The target is a DUF7483 domain-containing protein from a Gracilibacteria bacterium.

Target sequence: MVAYTATANPNRRISHGMGVVPELIINKQRSVGSGWQTYSASLGRSAFLSLNSTVAVNTSFTNIWGISDPTTMDFGVDETNLLTNGATQISYLFATKANISKVGSYTGNG

Starting nanobody, numbered sequentially along the chain: QVQLQESGGGLVQAGGSLRLSCAASGSSIKDDLAGWYRQAPGKQREFVAISFYTILFYAGSVKGRFTISRDNAKNTVYLQMNSLEPEDTAVYYCNVDHDDEEYWGQGTQVTVSA

The predicted pose of the binder on its target:
């Protein structure tokens, strides 16, 4: 689990402590009523799902999860197009080869 | 607040099956991320499976053998474990993220003999 505050950065990198590349990222925006936005490695960096409704895959924004793929240490977010500036975010990260519990990585404030 | 109680662990021979249950109380977990994790002696706790709305996601080592499911009327999450191998021996923990707080069960021991 990773927590951060959105800063309106179209190419934000968020640190995680998994030590492996995340294949599924479920991101929740707190306090703004948005649905859960989800990255899947099978859908790629230019697609997201909203899980709180009957939402189809959204491909309207190129690189919505950053201009580079998630790594063993971080992942990307286009905060301008995906998130509400100033809203607190919680991301849950998963991989088929993860040895780490979901207790989360350490990220700095916002 | 949520309290989690795992059950269904035990001793089973290789090739056998077990079903783990995680009964939640205090609040409904139907809208929460729920999952199973395991820890073998001397190893780090590892991810097994998660369930969240229509998303199911499995560790590679258990995919095709384990199935996570829910019964929202009973406020319970299940892990069906088939074709068990000695390498599946571990304490299995249920986890739920509810209202931005993580909750863990006490764990249930699964032991798979050759």
């Amino acid at each position: 689990m990773v927590a951060y505050t959105a800063t309106a950065n179209p190419n934000r990198r968020i640190s995680h402590g998994m030590g492996v590349v995340p294949e599924l990222i479920i991101n929740k925006q707190r306090s703004v009523g948005s649905g859960w936005q989800t990255y899947s490695a099978s859908l790629g960096r230019s697609a997201f799902l909203s899980l709180n409704s009957t939402v189809a895959v959204n491909t309207s924004f190129t690189n919505i999860w950053g201009i580079s793929d998630p790594t063993t240490m971080d992942f990307g977010v286009d905060e301008t197009n995906l998130l509400t500036n100033g809203a607190t975010q919680i991301s849950y990260l998963f991989a088929t080869k993860a040895n780490i519990s979901k207790v989360g990585s350490y990220t700095g404030n916002g | 607040q949520v309290q989690l109680q795992e059950s269904g662990g035990g001793l089973v021979q290789a090739g056998g099956s077990l079903r783990l249950s995680c009964a939640a109380s205090g609040s409904s977990i139907k809208d929460d991320l729920a999952g199973w994790y395991r820890q073998a002696p001397g190893k780090q706790r590892e991810f097994v499976a998660i369930s969240f709305y229509t998303i199911l996601f499995y560790a590679g080592s258990v995919k095709g053998r384990f199935t996570i499911s829910r019964d929202n009327a009973k406020n319970t999450v299940y892990l069906q474990m088939n074709s068990l191998e000695p390498e599946d021996t571990a304490v299995y923990y249920c986890n739920v993220d509810h209202d931005d707080e993580e909750y863990w069960g006490q764990g249930t021991q699964v032991t798979v003999s050759a």

All structures and outcomes here come from comparing predicted complexes, and none is measured.

## Variant 1: D31F

The predicted interface of D31F is better than that of the starting design. Binder position 31, in CDR1, makes no stable contact as either aspartate or phenylalanine, so direct contact does not explain the gain. The nanobody settles differently: its D32 reaches target W36 and its D97 pairs with target K28, while its L33 leaves target F94. This variant becomes the template, the design on which further changes are made.

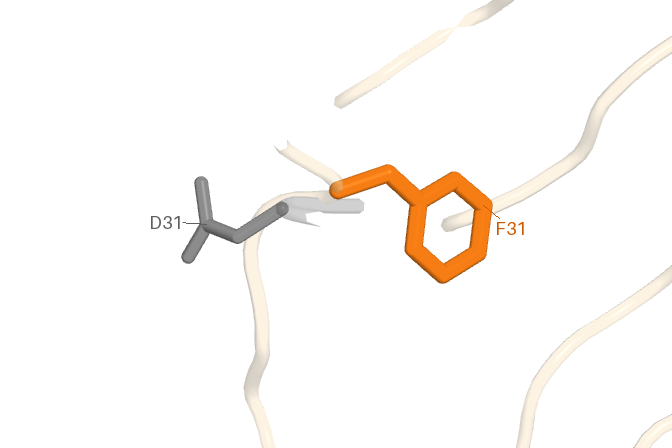
D31F, with no target residue near enough to draw; in close-ups the old side chain is gray, the new one orange and target residues blue. The close-ups each come from a single predicted structure, whose polar contacts are dashed; some don't hold up in repeat predictions, and the text doesn't count them.

## Variant 2: F52Y/D100N

Following F52Y/D100N, predicted binding is reduced. In CDR2, tyrosine meets the same target residues as phenylalanine, I26, W36 and L51, but brings a hydroxyl to this hydrophobic patch. In CDR3, the neutral N100 gives up the salt bridge to target K28 and the backbone hydrogen bond to R30. Either change could be responsible, and neither is kept.

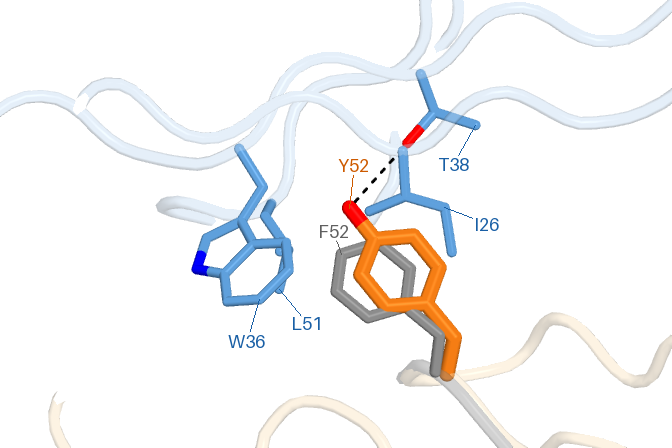
F52Y with target I26, W36, T38 and L51.

## Variant 3: D32L/D100E

With D32L/D100E, computed binding comes out about equal to the template's. Binder position 32 loses its contact with target W36. The longer acid at binder position 100 lies against target R30 and I90 and forms its salt bridge with R30 instead of K28. Binder D97 also lets go of K28, while L33 regains target F94. Gains and losses may cancel, and the template stays.

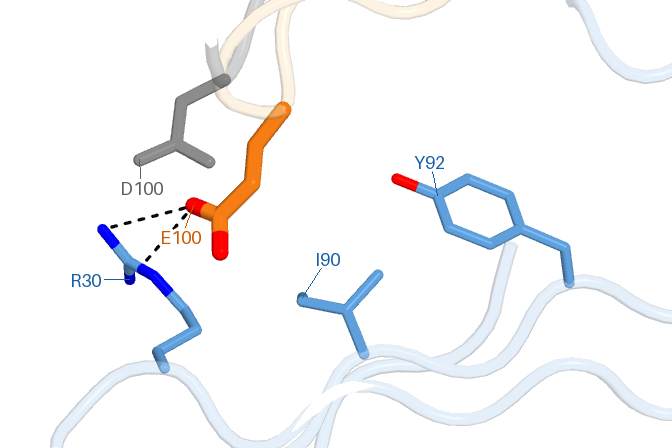
D100E with target R30, I90 and Y92, the old binder laid onto the new pose.

## Variant 4: A59L/H98D

The modelled interaction benefits from A59L/H98D. In CDR2, alanine only grazes target T96, whereas leucine extends to A98 in the same loop. Binder position 98 has no stable contact before or after, but the neighbouring CDR3 acids change partners: D97 moves to target R30, and D99 pairs with K28 as D100 releases it. Both the added nonpolar contact and the rearranged salt bridges could help. The pair is carried forward.

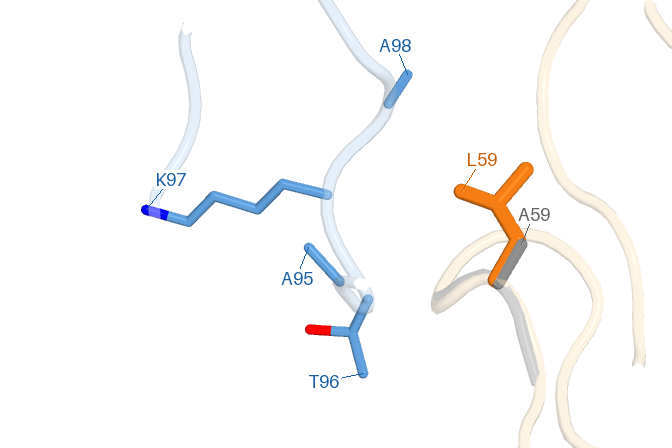
A59L beside target A95, T96, K97 and A98.

## Variant 5: F52L/E102L

F52L/E102L is predicted to make a tighter binder. L52 keeps the contacts with target I26, W36 and L51, and binder L33 now reaches W36 too, perhaps because the smaller side chain leaves room. In CDR3, L102 lies against target M1 and Y92 as the glutamate does, but without placing a charge on those largely nonpolar side chains. The credit cannot be divided from this variant, and both changes enter the template.

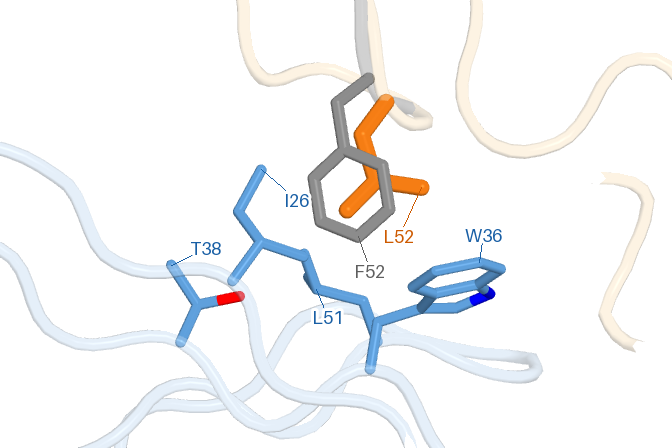
F52L with target I26, W36, T38 and L51.

## Variant 6: D32L/Y53S/T54I

The predicted interface of D32L/Y53S/T54I improves on the template's. Binder S53 keeps target L51 but gives up the tyrosine's contacts with W36 and N52, including a hydrogen bond to the N52 backbone. Binder I54 rests against target V55, which threonine hardly reaches, while L32 only skims W36. Elsewhere, binder F31 gains target S53 and binder I55 gains L24. The added hydrophobic contact plausibly outweighs what the tyrosine offers, and all three changes are kept.

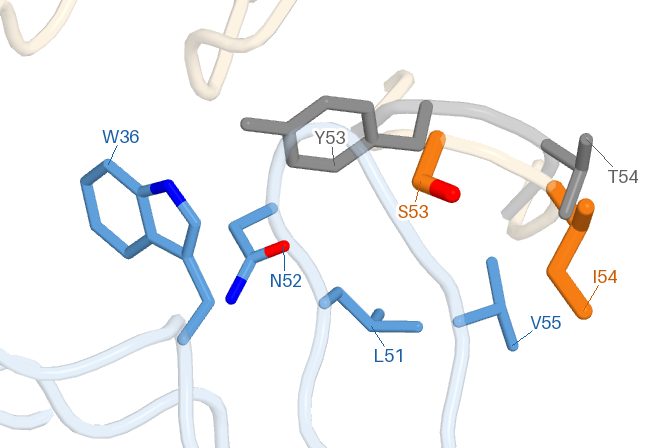
Y53S and T54I with target W36, L51, N52 and V55.

## Variant 7: L52F/S53Y/L59A

Following L52F/S53Y/L59A, which restores three starting residues, modelled binding is reduced. Binder F52 has the same partners as leucine, and Y53 adds a hydrogen bond to the backbone of target L51, but A59 no longer reaches target A98. The nanobody also moves, separating its F31 from target S53 and its D97 from R30. The new hydrogen bond apparently does not compensate, and the template stands.

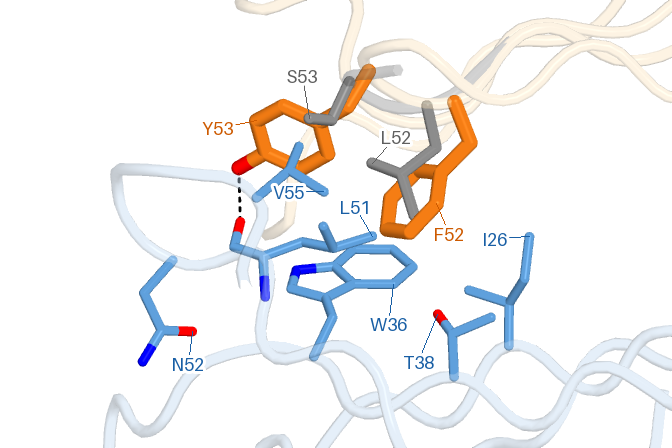
L52F and S53Y with target I26, W36, T38, L51, N52 and V55.

## Variant 8: A34V

With A34V, predicted binding comes out weaker than for the template. Neither residue at this CDR1 position holds a contact with the target, yet the salt bridges from binder D97 to target R30 and from D99 to K28 disappear, with D100 taking over K28. The branched valine may disturb the nanobody's own packing and so reposition CDR3. Alanine stays.

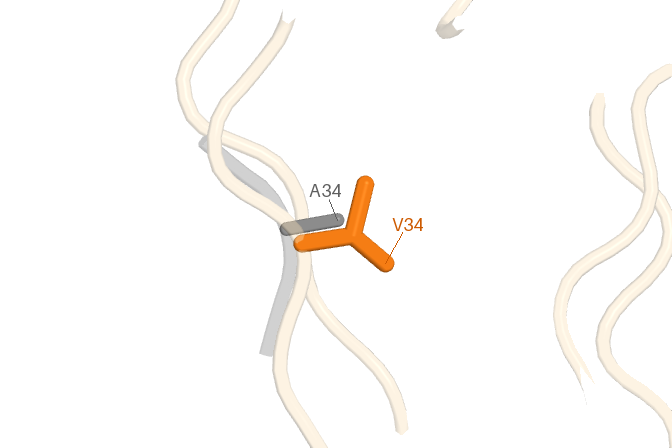
A34V, with no target residue close enough to be drawn.

## Variant 9: L52F

The computed interaction suffers greatly with L52F alone. The ring still meets target I26, W36 and L51, but the nanobody shifts, and its F31 loses target S53, D97 loses R30 and D99 no longer lies against K28. Since the local partners are unchanged, shape is the likely issue: leucine seems to fit this patch while letting the other loops seat. L52 is retained.

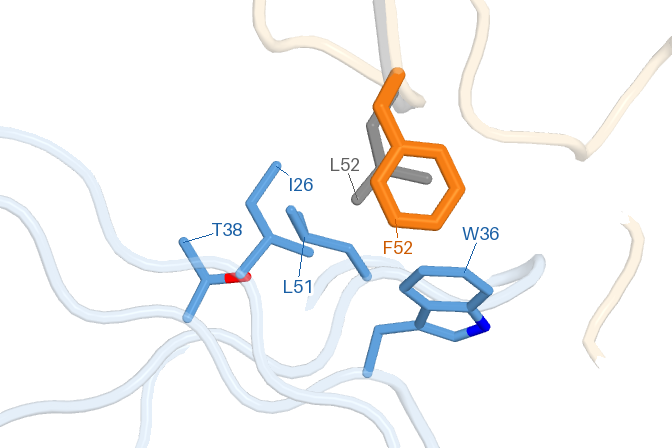
L52F against target I26, W36, T38 and L51.

## Variant 10: K30H/A34V

K30H/A34V is expected to give a looser binder. Neither CDR1 position has a stable target contact before or after. The CDR3 salt bridges rearrange just as with A34V alone, D97 and D99 disengaging while D100 takes target K28. The valine could therefore account for the loss, leaving little to conclude about histidine. Both changes are dropped.

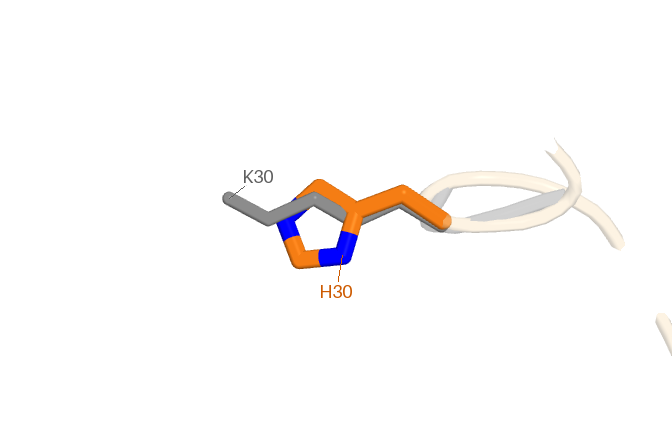
K30H, with no target residue within drawing range.

## Variant 11: L59H/D97S

The predicted interface of L59H/D97S is far worse than the template's. Binder H59 only brushes target T96 and A98. Binder S97 still touches target W36, but lacks the aspartate's salt bridge to R30 and its hydrogen bond and packing with Y92. The nanobody reorients, taking its L33 off W36 and Y92. Weakening separate footholds at once probably explains the size of the loss, and neither change is kept.

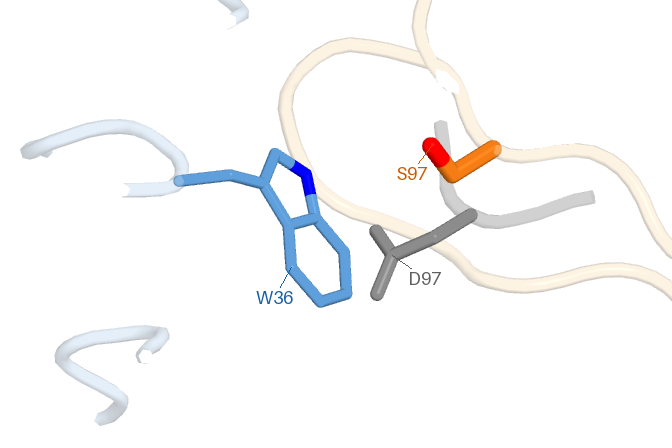
D97S with target W36, the old binder laid onto the new pose.

## Variant 12: F31M/D100W

Following F31M/D100W, computed binding is reduced. In this template binder F31 lies against target N52 and S53 and makes a backbone hydrogen bond to W36; methionine holds none of these contacts. Binder position 100 is marginal as either residue, tryptophan merely skimming target K28. The D97–R30 and D99–K28 salt bridges to the target also break. Losing the ring at 31 is a plausible cause, though it is not isolated, and the template is unchanged.

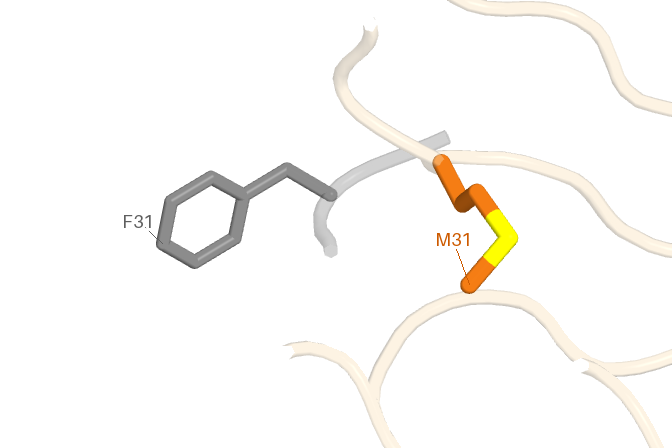
F31M, the old binder laid onto the new pose, with no target residue close enough to draw.

## Variant 13: D99N

With D99N, modelled binding comes out weaker. Asparagine is nearly the same size as aspartate but neutral, and it loses the salt bridge and packing with target K28, along with the backbone hydrogen bond to R30. Binder D97 releases R30 as well. Although binder D100 steps in to pair with both basic residues, the predictions appear to prefer the charge at 99, so D99 remains.

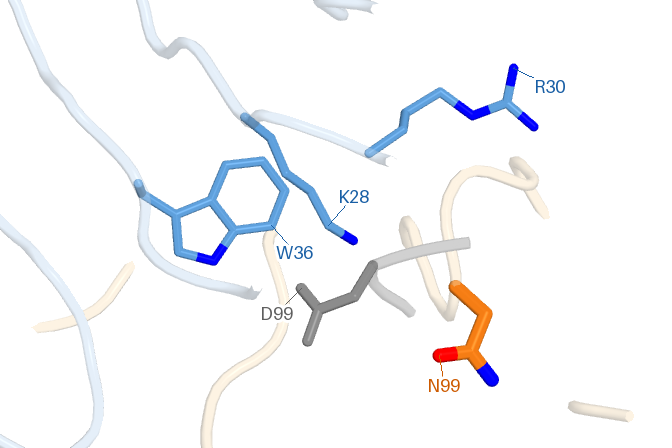
D99N with target K28, R30 and W36.

## Variant 14: L59V/L102F

The predicted interaction suffers with L59V/L102F. The shorter V59 only grazes the target loop from A95 to A98, and F102 trades target Y92 for M1. Binder I55 and F57 also lose target L24 and E23, respectively. Both replacements are hydrophobic, which suggests that reach and shape matter at one or both sites. The leucines stay.

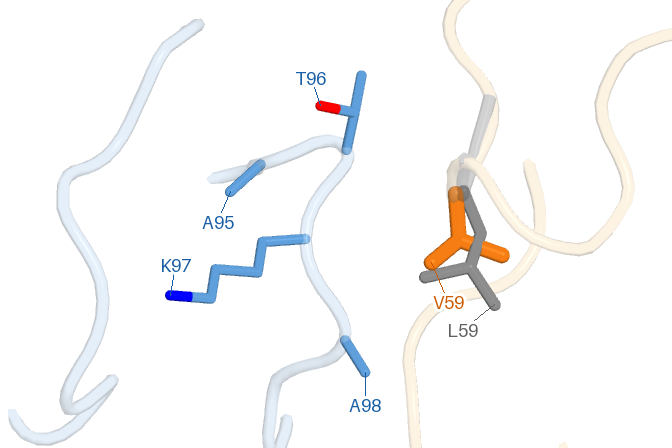
L59V beside target A95, T96, K97 and A98.

## Variant 15: L33Y/D97I/D99E

L33Y/D97I/D99E is predicted to make a much looser binder. Binder Y33 moves from target W36 and Y92 to I26 and L51, and in the altered pose binder L52 loses I26 and W36. Binder I97 keeps only W36, while E99, though still acidic, finds no stable partner. The hydrophobic centre and the charge pairs are disrupted together, so no single change can be blamed. None is carried forward.

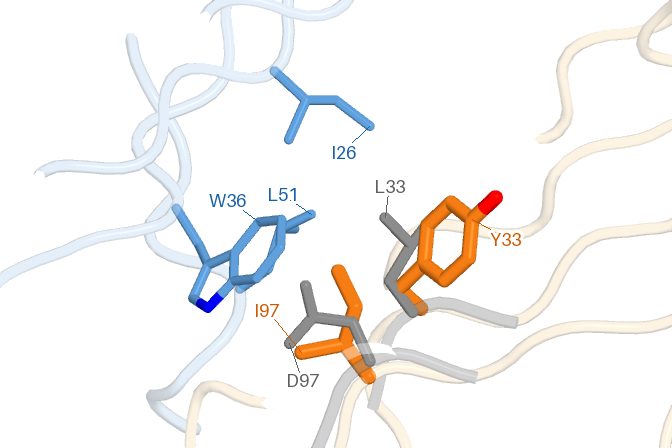
D97I and L33Y with target I26, W36 and L51, the old binder laid onto the new pose.

## Variant 16: I55F

The modelled interface of I55F is far poorer than the template's. Isoleucine at this CDR2 position sits against target L24 and L49, whereas phenylalanine lies against L51, V55 and K102. The nanobody is displaced, and its S53, I54 and F57 lose target L51, V55 and E23, respectively. The ring is probably too bulky for the isoleucine's site, and I55 is kept.

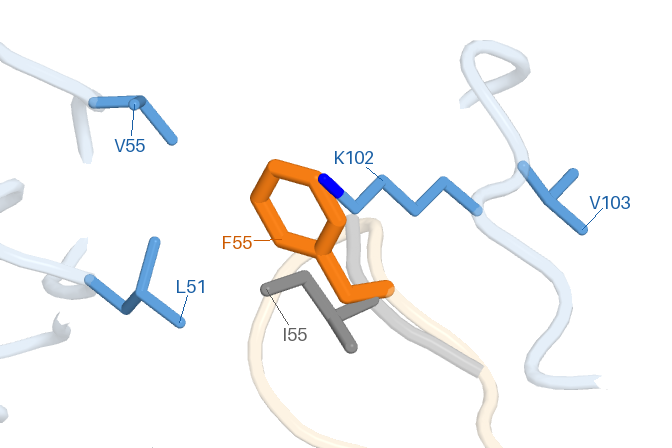
I55F with target L51, V55, K102 and V103, the old binder laid onto the new pose.

## Variant 17: D97Y

Following D97Y, predicted binding is reduced. Tyrosine keeps contact with target W36 and Y92 and adds I90, but the salt bridge to R30 and the hydrogen bond to Y92 are gone. Binder D99 also disengages from target K28 and R30, while D100 picks up R30. Together with the serine and isoleucine variants, this suggests that the carboxylate at 97 is worth more than extra packing. The aspartate stays.

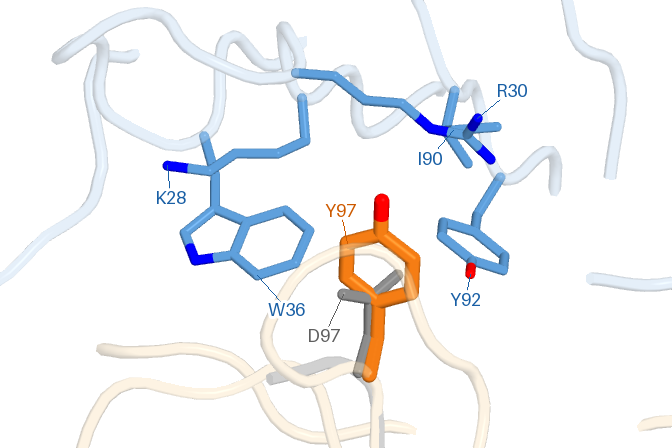
D97Y with target K28, R30, W36, I90 and Y92.

## Variant 18: L52F/L102E

With L52F/L102E, computed binding comes out much weaker than for the template. Binder F52 again meets target I26, W36 and L51, while E102 only skims M1, R30 and Y92 in place of leucine's firm contact with Y92. Because L52F alone already brings a large predicted loss, the glutamate's share is uncertain. Neither reversion is kept.

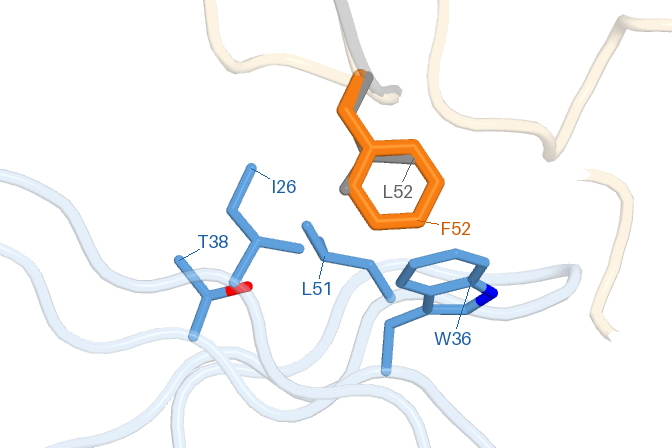
L52F beside target I26, W36, T38 and L51.

## Variant 19: L59D

The predicted interaction suffers badly with L59D. Aspartate makes only glancing contact with target T96, K97 and A98, and forms no salt bridge with the lysine. Binder L102 also loses target Y92. As with alanine, valine and histidine here, the packing against A98 is lost, and a charge without a partner may add to the cost. L59 is retained.

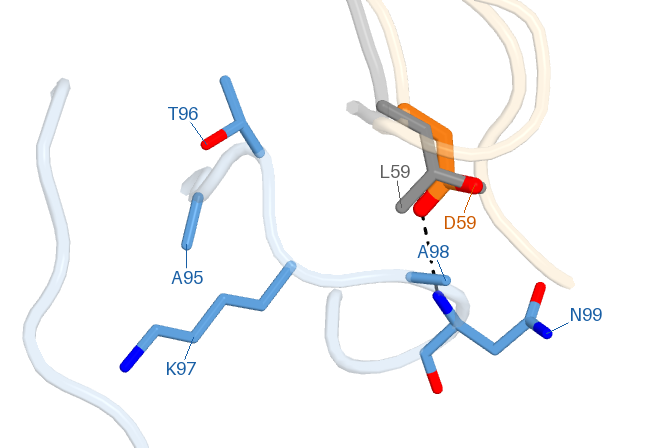
L59D with target A95, T96, K97, A98 and N99.

## The final design

The best design overall is variant 6, which carries D31F/D32L/F52L/Y53S/T54I/A59L/H98D/E102L. Its predicted interface is confidently modelled and far better than that of the starting nanobody.

Final sequence: QVQLQESGGGLVQAGGSLRLSCAASGSSIKFLLAGWYRQAPGKQREFVAISLSIILFYLGSVKGRFTISRDNAKNTVYLQMNSLEPEDTAVYYCNVDDDDELYWGQGTQVTVSA

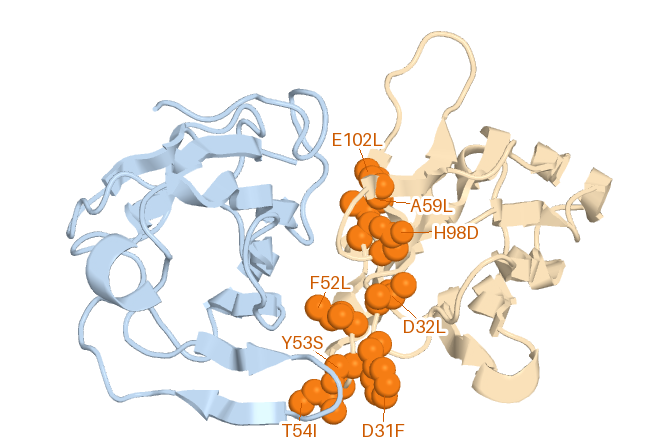
The whole final complex, with the target pale blue, the binder pale orange and side chains that differ from the start as orange spheres.

## What the target wants

The predictions favor closely fitted hydrophobic side chains across the target's strands. Binder L52 meets target I26, W36 and L51, I55 meets L24 and L49, and L33 meets W36 and Y92. Binder F47, I50 and F57 cover target F94, and G60 makes a backbone hydrogen bond with T96, though these positions are never varied. Toward the edges, the favored design has F31 against target N52 and S53, and a leucine at 59 long enough to reach A98. It also places a small serine at 53 by target L51, I54 on V55 and L102 on Y92, each supported only in combination with other changes.

At the target's basic patch, the predictions favor aspartates in CDR3: D97 for target R30 and Y92, and D99 for K28. Pairing through binder D100 does not appear to substitute for them.

The models argue against phenylalanine at 52 or 55, valine at 34, a short or polar residue at 59, and removing the charge at 97 or 99. Added bulk tends to cost contacts elsewhere, so the favored side chain is one that fills its own site while leaving the rest of the nanobody seated.